# Mutating a nanobody against an anti-anti-sigma factor

The target is an anti-anti-sigma factor from Streptomycetaceae: MSQVSFAVRRGGGGAGPVVLALTGDIDRDESVVLAEAAASVGEGDRDLRVDLSGVRFMDSSGLHFLVALRNEAEARGARFSLSGVRPQAARLVRLVGLEDFLGLPPETRSA

The starting nanobody, numbered sequentially rather than by an antibody scheme: QVQLVESGGGLVQAGGSLRLSCTASGYSLDDVLLAWYRQAPGKERELVAAIFIDDLDFYADSVKGRFTISRDNTKNTVSLQMDSLKPEDTAVYYCNARTYSDKNIPMKDFWGQGTQVTVSS

The predicted pose of the binder on its target:
């Protein structure tokens, strides 16, 4: 039984990025849902934004998913971005060293 | 006991090639995220390349097109082919394996002891 769901938003008139919003916990059991999500956004010339605001936990399966989407977007000439990355997911991305690759901002800035 | 052992480091002239190898004992590498990291003197350890169980790979921008990561599950080995080497590739290279986890099973993280790569100009 899936513990994650997704929604795809495509702006009116074809403008702006396609937004893939994920909600729930991502682990190895979610591979089917994640494959469906990837297929739903894998076409066209539009940029891709993945909204992780509903994701409180992910493991290496989540990293695999994000890397695959980033590679596919780049291959079709589209930009990839993340939004709403929560602390646990951000920590995992930084632990592996993917922050620049996936476009995660630095932890802290001082003025 | 899980051990990751790197080999294949050494001294090479710029433009040359090396192949690093990492073999595991006490654990199967067929269900982990495998990666190579490097650390140059005075710098932080940085990701070089990684490969998932299904052979999806990624590379740091600084090595893309020059380095190739691969795995051989029958020999319990991950390798890094390094071509067109530059002096800035000089570093200690570390093999890393990370298990998958969920909310109930913590991730385990295994490191090798490192192998030196020195690229002279």
């Amino acid at each position: 039984m899936s513990q994650v769901s997704f929604a795809v938003r495509r702006g009116g008139g074809g403008a702006g990025p396609v937004v893939l919003a994920l909600t729930g916990d991502i682990d190895r059991d979610e591979s089917v849902v994640l494959a469906e999500a990837a297929a739903s956004v894998g076409e066209g010339d539009r940029d891709l934004r993945v909204d992780l605001s509903g994701v409180r936990f992910m493991d290496s399966s989540g990293l695999h998913f994000l890397v695959a989407l980033r590679n596919e977007a780049e291959a079709r000439g589209a930009r990839f971005s993340l939004s709403g990355v929560r602390p646990q997911a951000a920590r995992l991305v930084r632990l592996v060293g993917l922050e620049d690759f996936l476009g995660l901002p630095p932890e802290t800035r001082s003025a | 006991q899980v051990q990751l052992v790197e080999s294949g480091g050494g001294l090479v002239q710029a433009g040359g090639s090396l192949r690093l190898s990492c073999t595991a004992s006490g654990y199967s590498l067929d269900d982990v995220l495998l990666a190579w990291y490097r650390q140059a003197p005075g710098k932080e350890r940085e990701l070089v390349a990684a490969i998932f169980i299904d052979d999806l790979d990624f590379y740091a921008d600084s090595v893309k097109g020059r380095f190739t990561i691969s795995r051989d599950n029958t020999k319990n080995t991950v390798s890094l082919q390094m071509d067109s080497l530059k002096p800035e590739d000089t570093a200690v290279y570390y093999c890393n394996a990370r298990t998958y986890s969920d909310k109930n099973i913590p991730m385990k993280d295994f490191w090798g002891q490192g192998t030196q790569v020195t690229v002279s100009s």

All structures and binding effects here are computed predictions, not measurements.

## Trial 1

Q: Relative to the starting design, would F52L, D54G and R98F be expected to raise or lower binding?

A: Lower it sharply, most likely. In the binder's CDR2, Phe52 lies against the target's helical Leu63, His64 and Val67, and Asp54 hydrogen-bonds to His64. In CDR3, Arg98 touches target Val96. The variant has no reliable pose, perhaps because leucine covers less surface and glycine has no side chain to bond with.

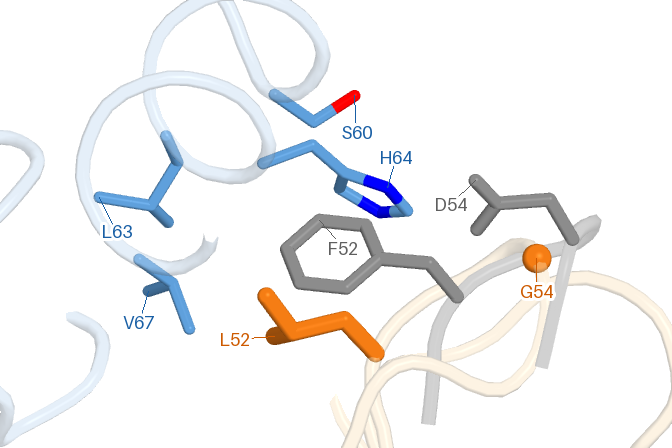
F52L and D54G near target Leu63, His64 and Val67, with old side chains gray, new ones orange and target residues blue. The close-ups each come from a single predicted structure, whose polar contacts are dashed; the text goes by what most predictions agree on, which may be fewer bonds.

## Trial 2

Q: Might the F52L, Y100V variant be expected to bind more poorly?

A: Yes, much poorer binding is expected. The binder loses two aromatic rings, including that of Tyr100, which rests on target Arg28 and Ser60. No dependable pose emerges, and either loss could be responsible.

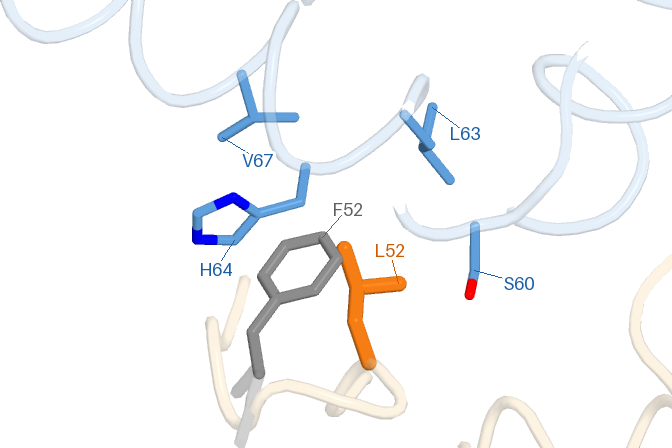
F52L beside target Leu63, His64 and Val67.

## Trial 3

Q: If the binder carried L56V, Y100S and S101I, would its predicted binding get stronger?

A: No, it would stay about the same. Binder Val56 keeps leucine's contacts with target His64, Val67 and Ala68. In CDR3, Ser100 still touches target Arg28 and hydrogen-bonds to Ser60, while Ile101 settles against target Phe57 and Asp59, bonding to the latter through its backbone. These gains may offset the smaller side chains. The starting design remains the parent sequence.

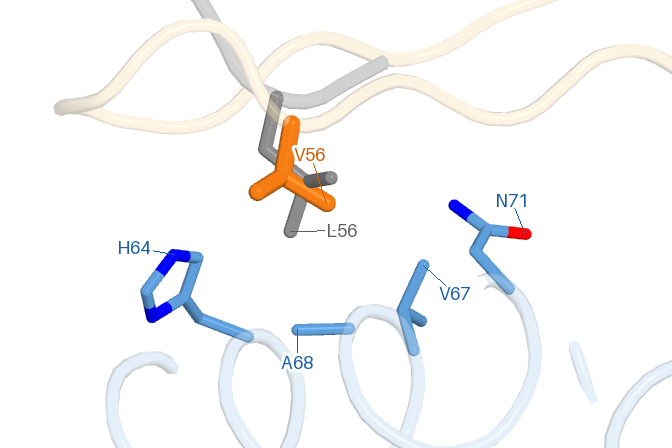
L56V beside target His64, Val67 and Ala68.

## Trial 4

Q: Does pairing L33P with K103F strengthen or weaken the modelled complex?

A: Weakens it greatly, leaving no trustworthy pose. Binder Lys103 forms a salt bridge with target Asp25 and lies against Phe57; phenylalanine cannot supply that charge. Binder Leu33 only grazes the target, but proline could distort CDR1.

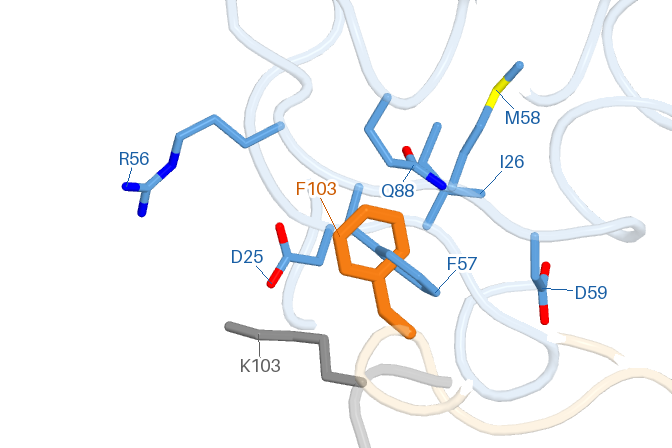
K103F, overlaid on the parent's pose, near target Asp25 and Phe57.

## Trial 5

Q: Relative to the parent sequence, would R98W and Y100F be expected to raise or lower binding?

A: Raise it, most likely. Binder Trp98 covers target Leu95 as well as Val96, and Phe100 trades target Arg28 for Leu92 while keeping Ser60. Shedding a charge and a hydroxyl plausibly suits this hydrophobic helix. Both mutations join the parent sequence.

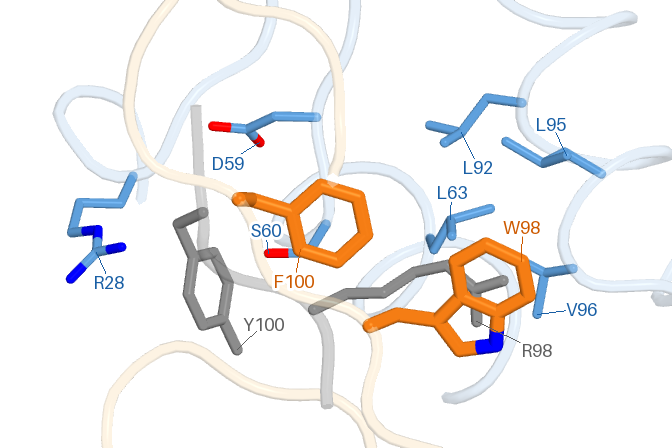
R98W and Y100F near target Ser60, Leu92, Leu95 and Val96.

## Trial 6

Q: Might the F52L, L56R variant be expected to bind more poorly?

A: Yes, far more poorly, and its pose is uncertain. Binder Phe52 and Leu56 both cover target His64 and Val67. Shrinking one and charging the other probably spoils that largely nonpolar fit.

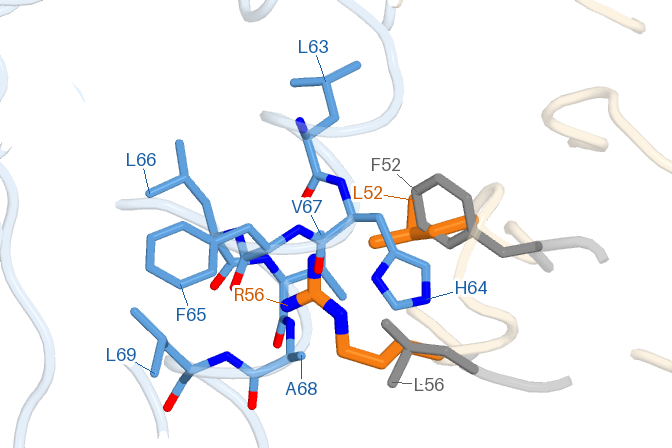
F52L and L56R, overlaid on the parent's pose, near target His64, Val67 and Ala68.

## Trial 7

Q: If the binder carried L33M, D57K and F58L, would its predicted binding get stronger?

A: Yes, it would. Binder Met33 presses on target Val96, which leucine only brushed. Lys57 keeps the backbone hydrogen bond to target Asn71, and Leu58 keeps the contacts with target Val67, Leu98 and Phe101. Elsewhere, binder Asp61 gains a salt bridge with target Arg70, while Phe52 loses target Leu63. No single mutation can be credited, and all three carry forward.

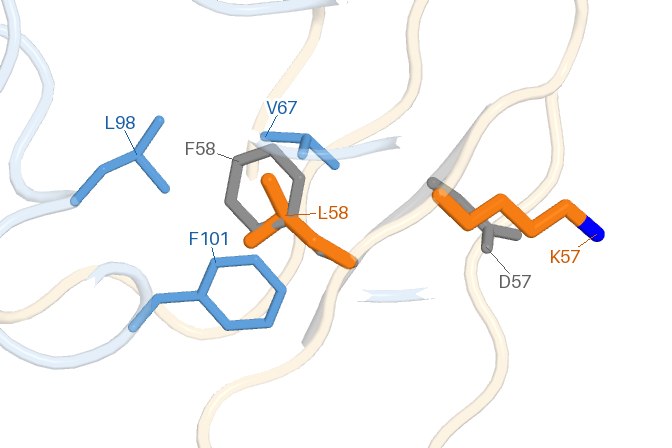
F58L and D57K with target Val67, Leu98 and Phe101.

## Trial 8

Q: Does combining L56R, W98N and F100V strengthen or weaken the modelled complex?

A: Weakens it severely; no convincing pose remains. Binder Phe100 now hardly reaches the target, so the likelier causes are a charge beside target Val67 and a small polar asparagine replacing the ring over target Leu95 and Val96.

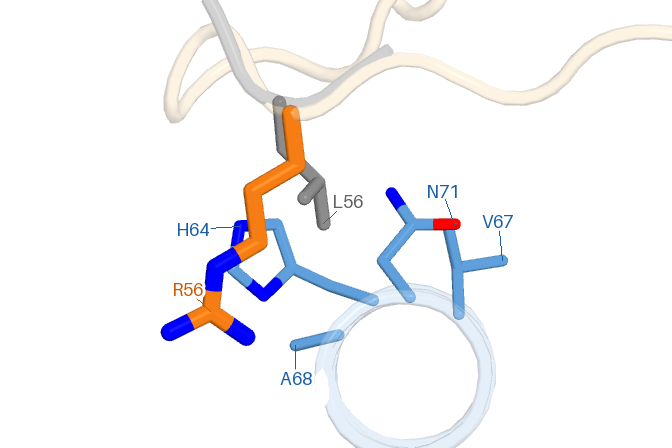
L56R, overlaid on the parent's pose, near target His64, Val67 and Ala68.

## Trial 9

Q: Relative to the parent sequence, would D54N and L56M be expected to raise or lower binding?

A: Lower it steeply, most likely, with no reliable pose. Both binder positions touch target His64. Neutral asparagine may partner histidine less well than aspartate does, or the longer methionine may fit poorly.

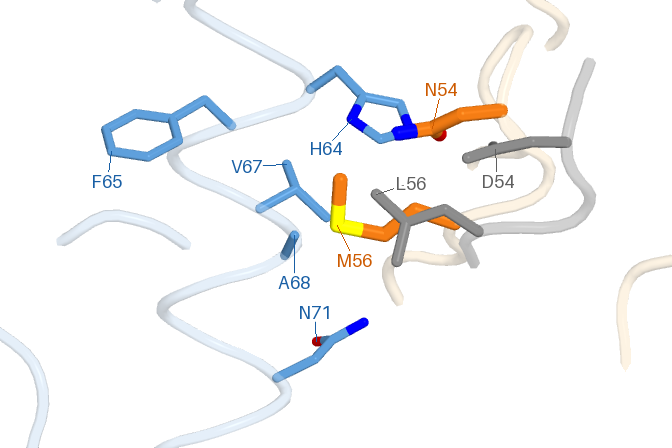
D54N and L56M, overlaid on the parent's pose, near target His64, Val67 and Ala68.

## Trial 10

Q: Might the F52Q, K57S variant be expected to bind more poorly?

A: Yes, much more poorly, and it finds no dependable pose. Binder Lys57 holds target Asn71 through its backbone, which serine could also do. Suspicion therefore falls on polar glutamine replacing the ring against target His64 and Val67.

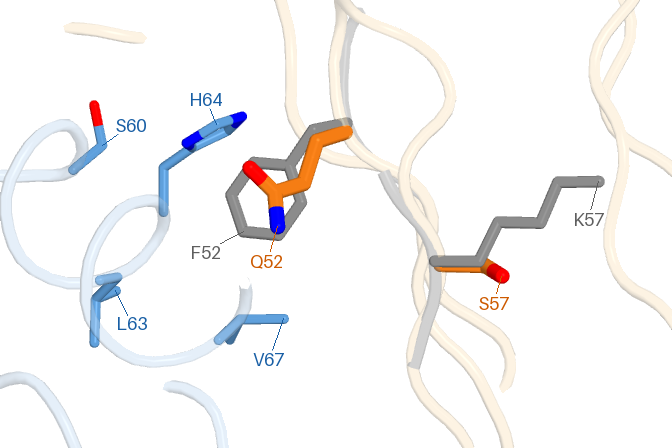
F52Q and K57S, overlaid on the parent's pose, with target His64 and Val67.

## Trial 11

Q: If the binder carried D31T and F52K, would its predicted binding get stronger?

A: No, it would weaken greatly, leaving the pose unresolved. Binder Asp31 initially formed a salt bridge with target Arg28 but now has no lasting contact. The more plausible cost is putting lysine's charge against target Val67.

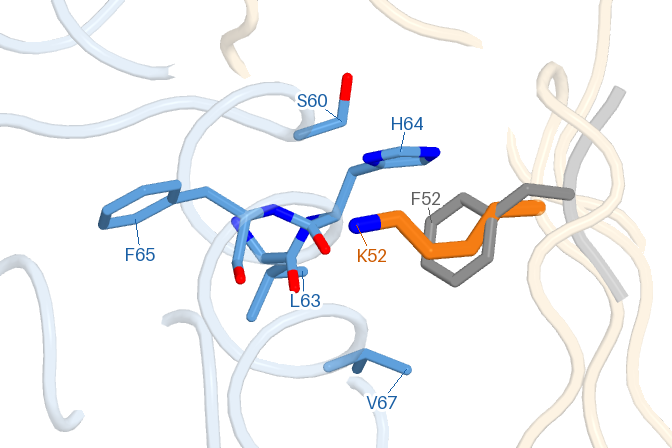
F52K, overlaid on the parent's pose, near target His64 and Val67.

## Trial 12

Q: Does pairing F52L with W98I strengthen or weaken the modelled complex?

A: Weakens it greatly. Binder Leu52 keeps target His64 but loses Val67, and Ile98 keeps target Val96 but loses Leu95. The nanobody shifts, breaking its hydrogen bonds from Tyr37 to the target's Val96 backbone and from Asp54 to target His64. Its Leu47 also leaves target Leu98. Both replacements are hydrophobic, so size and shape seem to matter too.

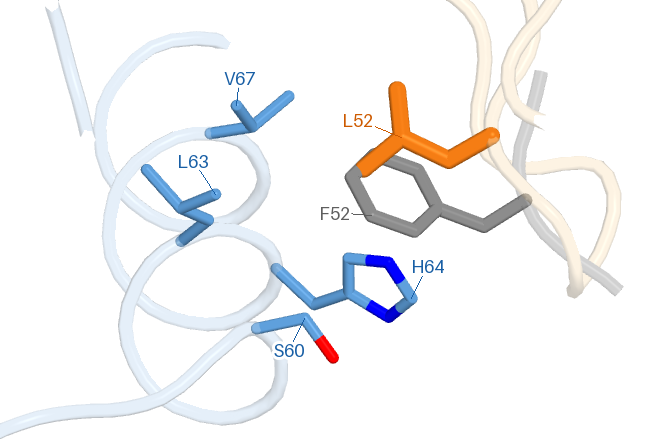
F52L beside target His64 and Val67.

## Trial 13

Q: Relative to the parent sequence, would D31I and Y59A be expected to raise or lower binding?

A: Raise it, most likely. Binder position 31 has no steady contact before or after, and position 59 only skims target Phe101 either way, so the contacts do not explain the gain. Both mutations join the parent sequence.

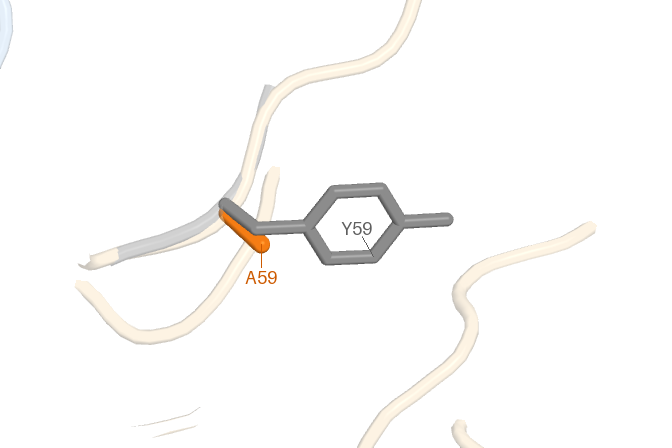
Y59A, with no target residue close enough to be drawn.

## Trial 14

Q: Might the D54N, L58P variant be expected to bind more poorly?

A: Yes, far poorer binding is expected, without a credible pose. The binder again loses the aspartate facing target His64. Proline may also bend CDR2 where Leu58 meets target Val67, Leu98 and Phe101.

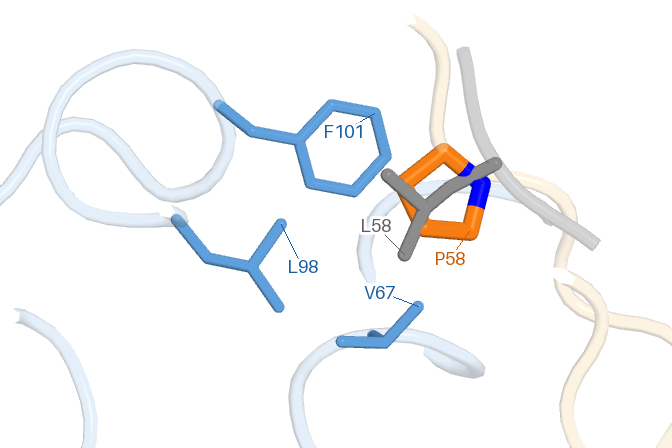
L58P beside target Val67, Leu98 and Phe101.

## Trial 15

Q: If the binder carried L58F and K103F, would its predicted binding get stronger?

A: No, it would weaken instead. Binder Phe58 touches the same residues as leucine. Phe103 abandons target Asp25 and Phe57 for Ser60, Leu63, Leu92 and Val96. Binder Met107 loses target Ser60, while Phe100 gains target Asp59. The new packing may not repay the lost salt bridge, though restoring Phe58 could also contribute.

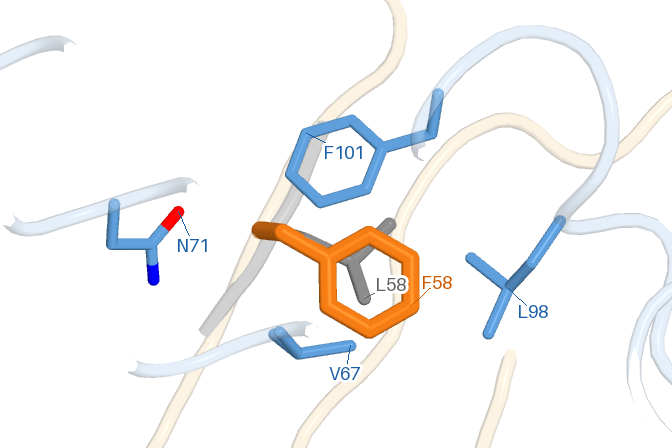
L58F beside target Val67, Leu98 and Phe101.

## Trial 16

Q: Does combining F52D, F100L and D102E strengthen or weaken the modelled complex?

A: Weakens it drastically, and the pose becomes unreliable. Binder Asp102 scarcely meets target Phe57, and Phe100 now rests on target Arg28. Losing that ring may matter, but a short, charged aspartate at position 52, facing target Val67, looks the greater liability.

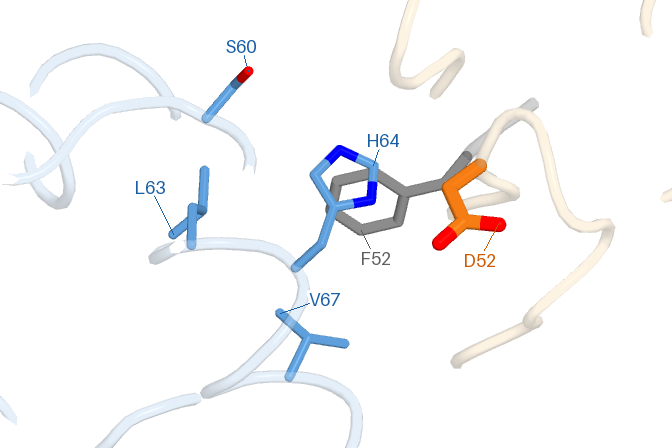
F52D beside target His64 and Val67.

## The final design

The best design comes from trial 13 and is predicted to bind far better than the start, with a confidently modelled interface. It carries D31I, L33M, D57K, F58L, Y59A, R98W and Y100F.

Its sequence: QVQLVESGGGLVQAGGSLRLSCTASGYSLDIVMLAWYRQAPGKERELVAAIFIDDLKLAADSVKGRFTISRDNTKNTVSLQMDSLKPEDTAVYYCNAWTFSDKNIPMKDFWGQGTQVTVSS

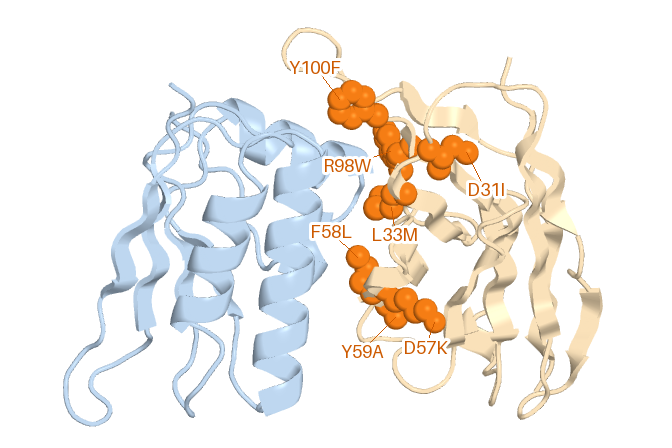
The final complex, with the target pale blue, the binder pale orange and mutated side chains as orange spheres.

## What the predictions favor

Mutations always came in groups, so each preference is an inference. Against the target's His64 and Val67 helix, the predictions favor binder Phe52, Asp54 as a hydrogen-bonding partner, and a branched hydrophobic residue, leucine or valine, at 56. Binder Leu58 suits the patch of target Val67, Leu98 and Phe101.

Target Leu95 and Val96 appear to want broad nonpolar cover, supplied by binder Trp98 with Met33 and framework Tyr37, while Leu47 covers target Gly97 and Leu98. Binder position 100 does best with phenylalanine, though serine is tolerated alongside other changes. Salt bridges join binder Lys103, Asp61 and Lys64 to target Asp25, Arg70 and Glu74, respectively.

The predictions argue against replacing binder Phe52 or Asp54, shrinking Trp98, putting arginine or methionine at 56, introducing proline at 33 or 58, and giving up the charge of Lys103.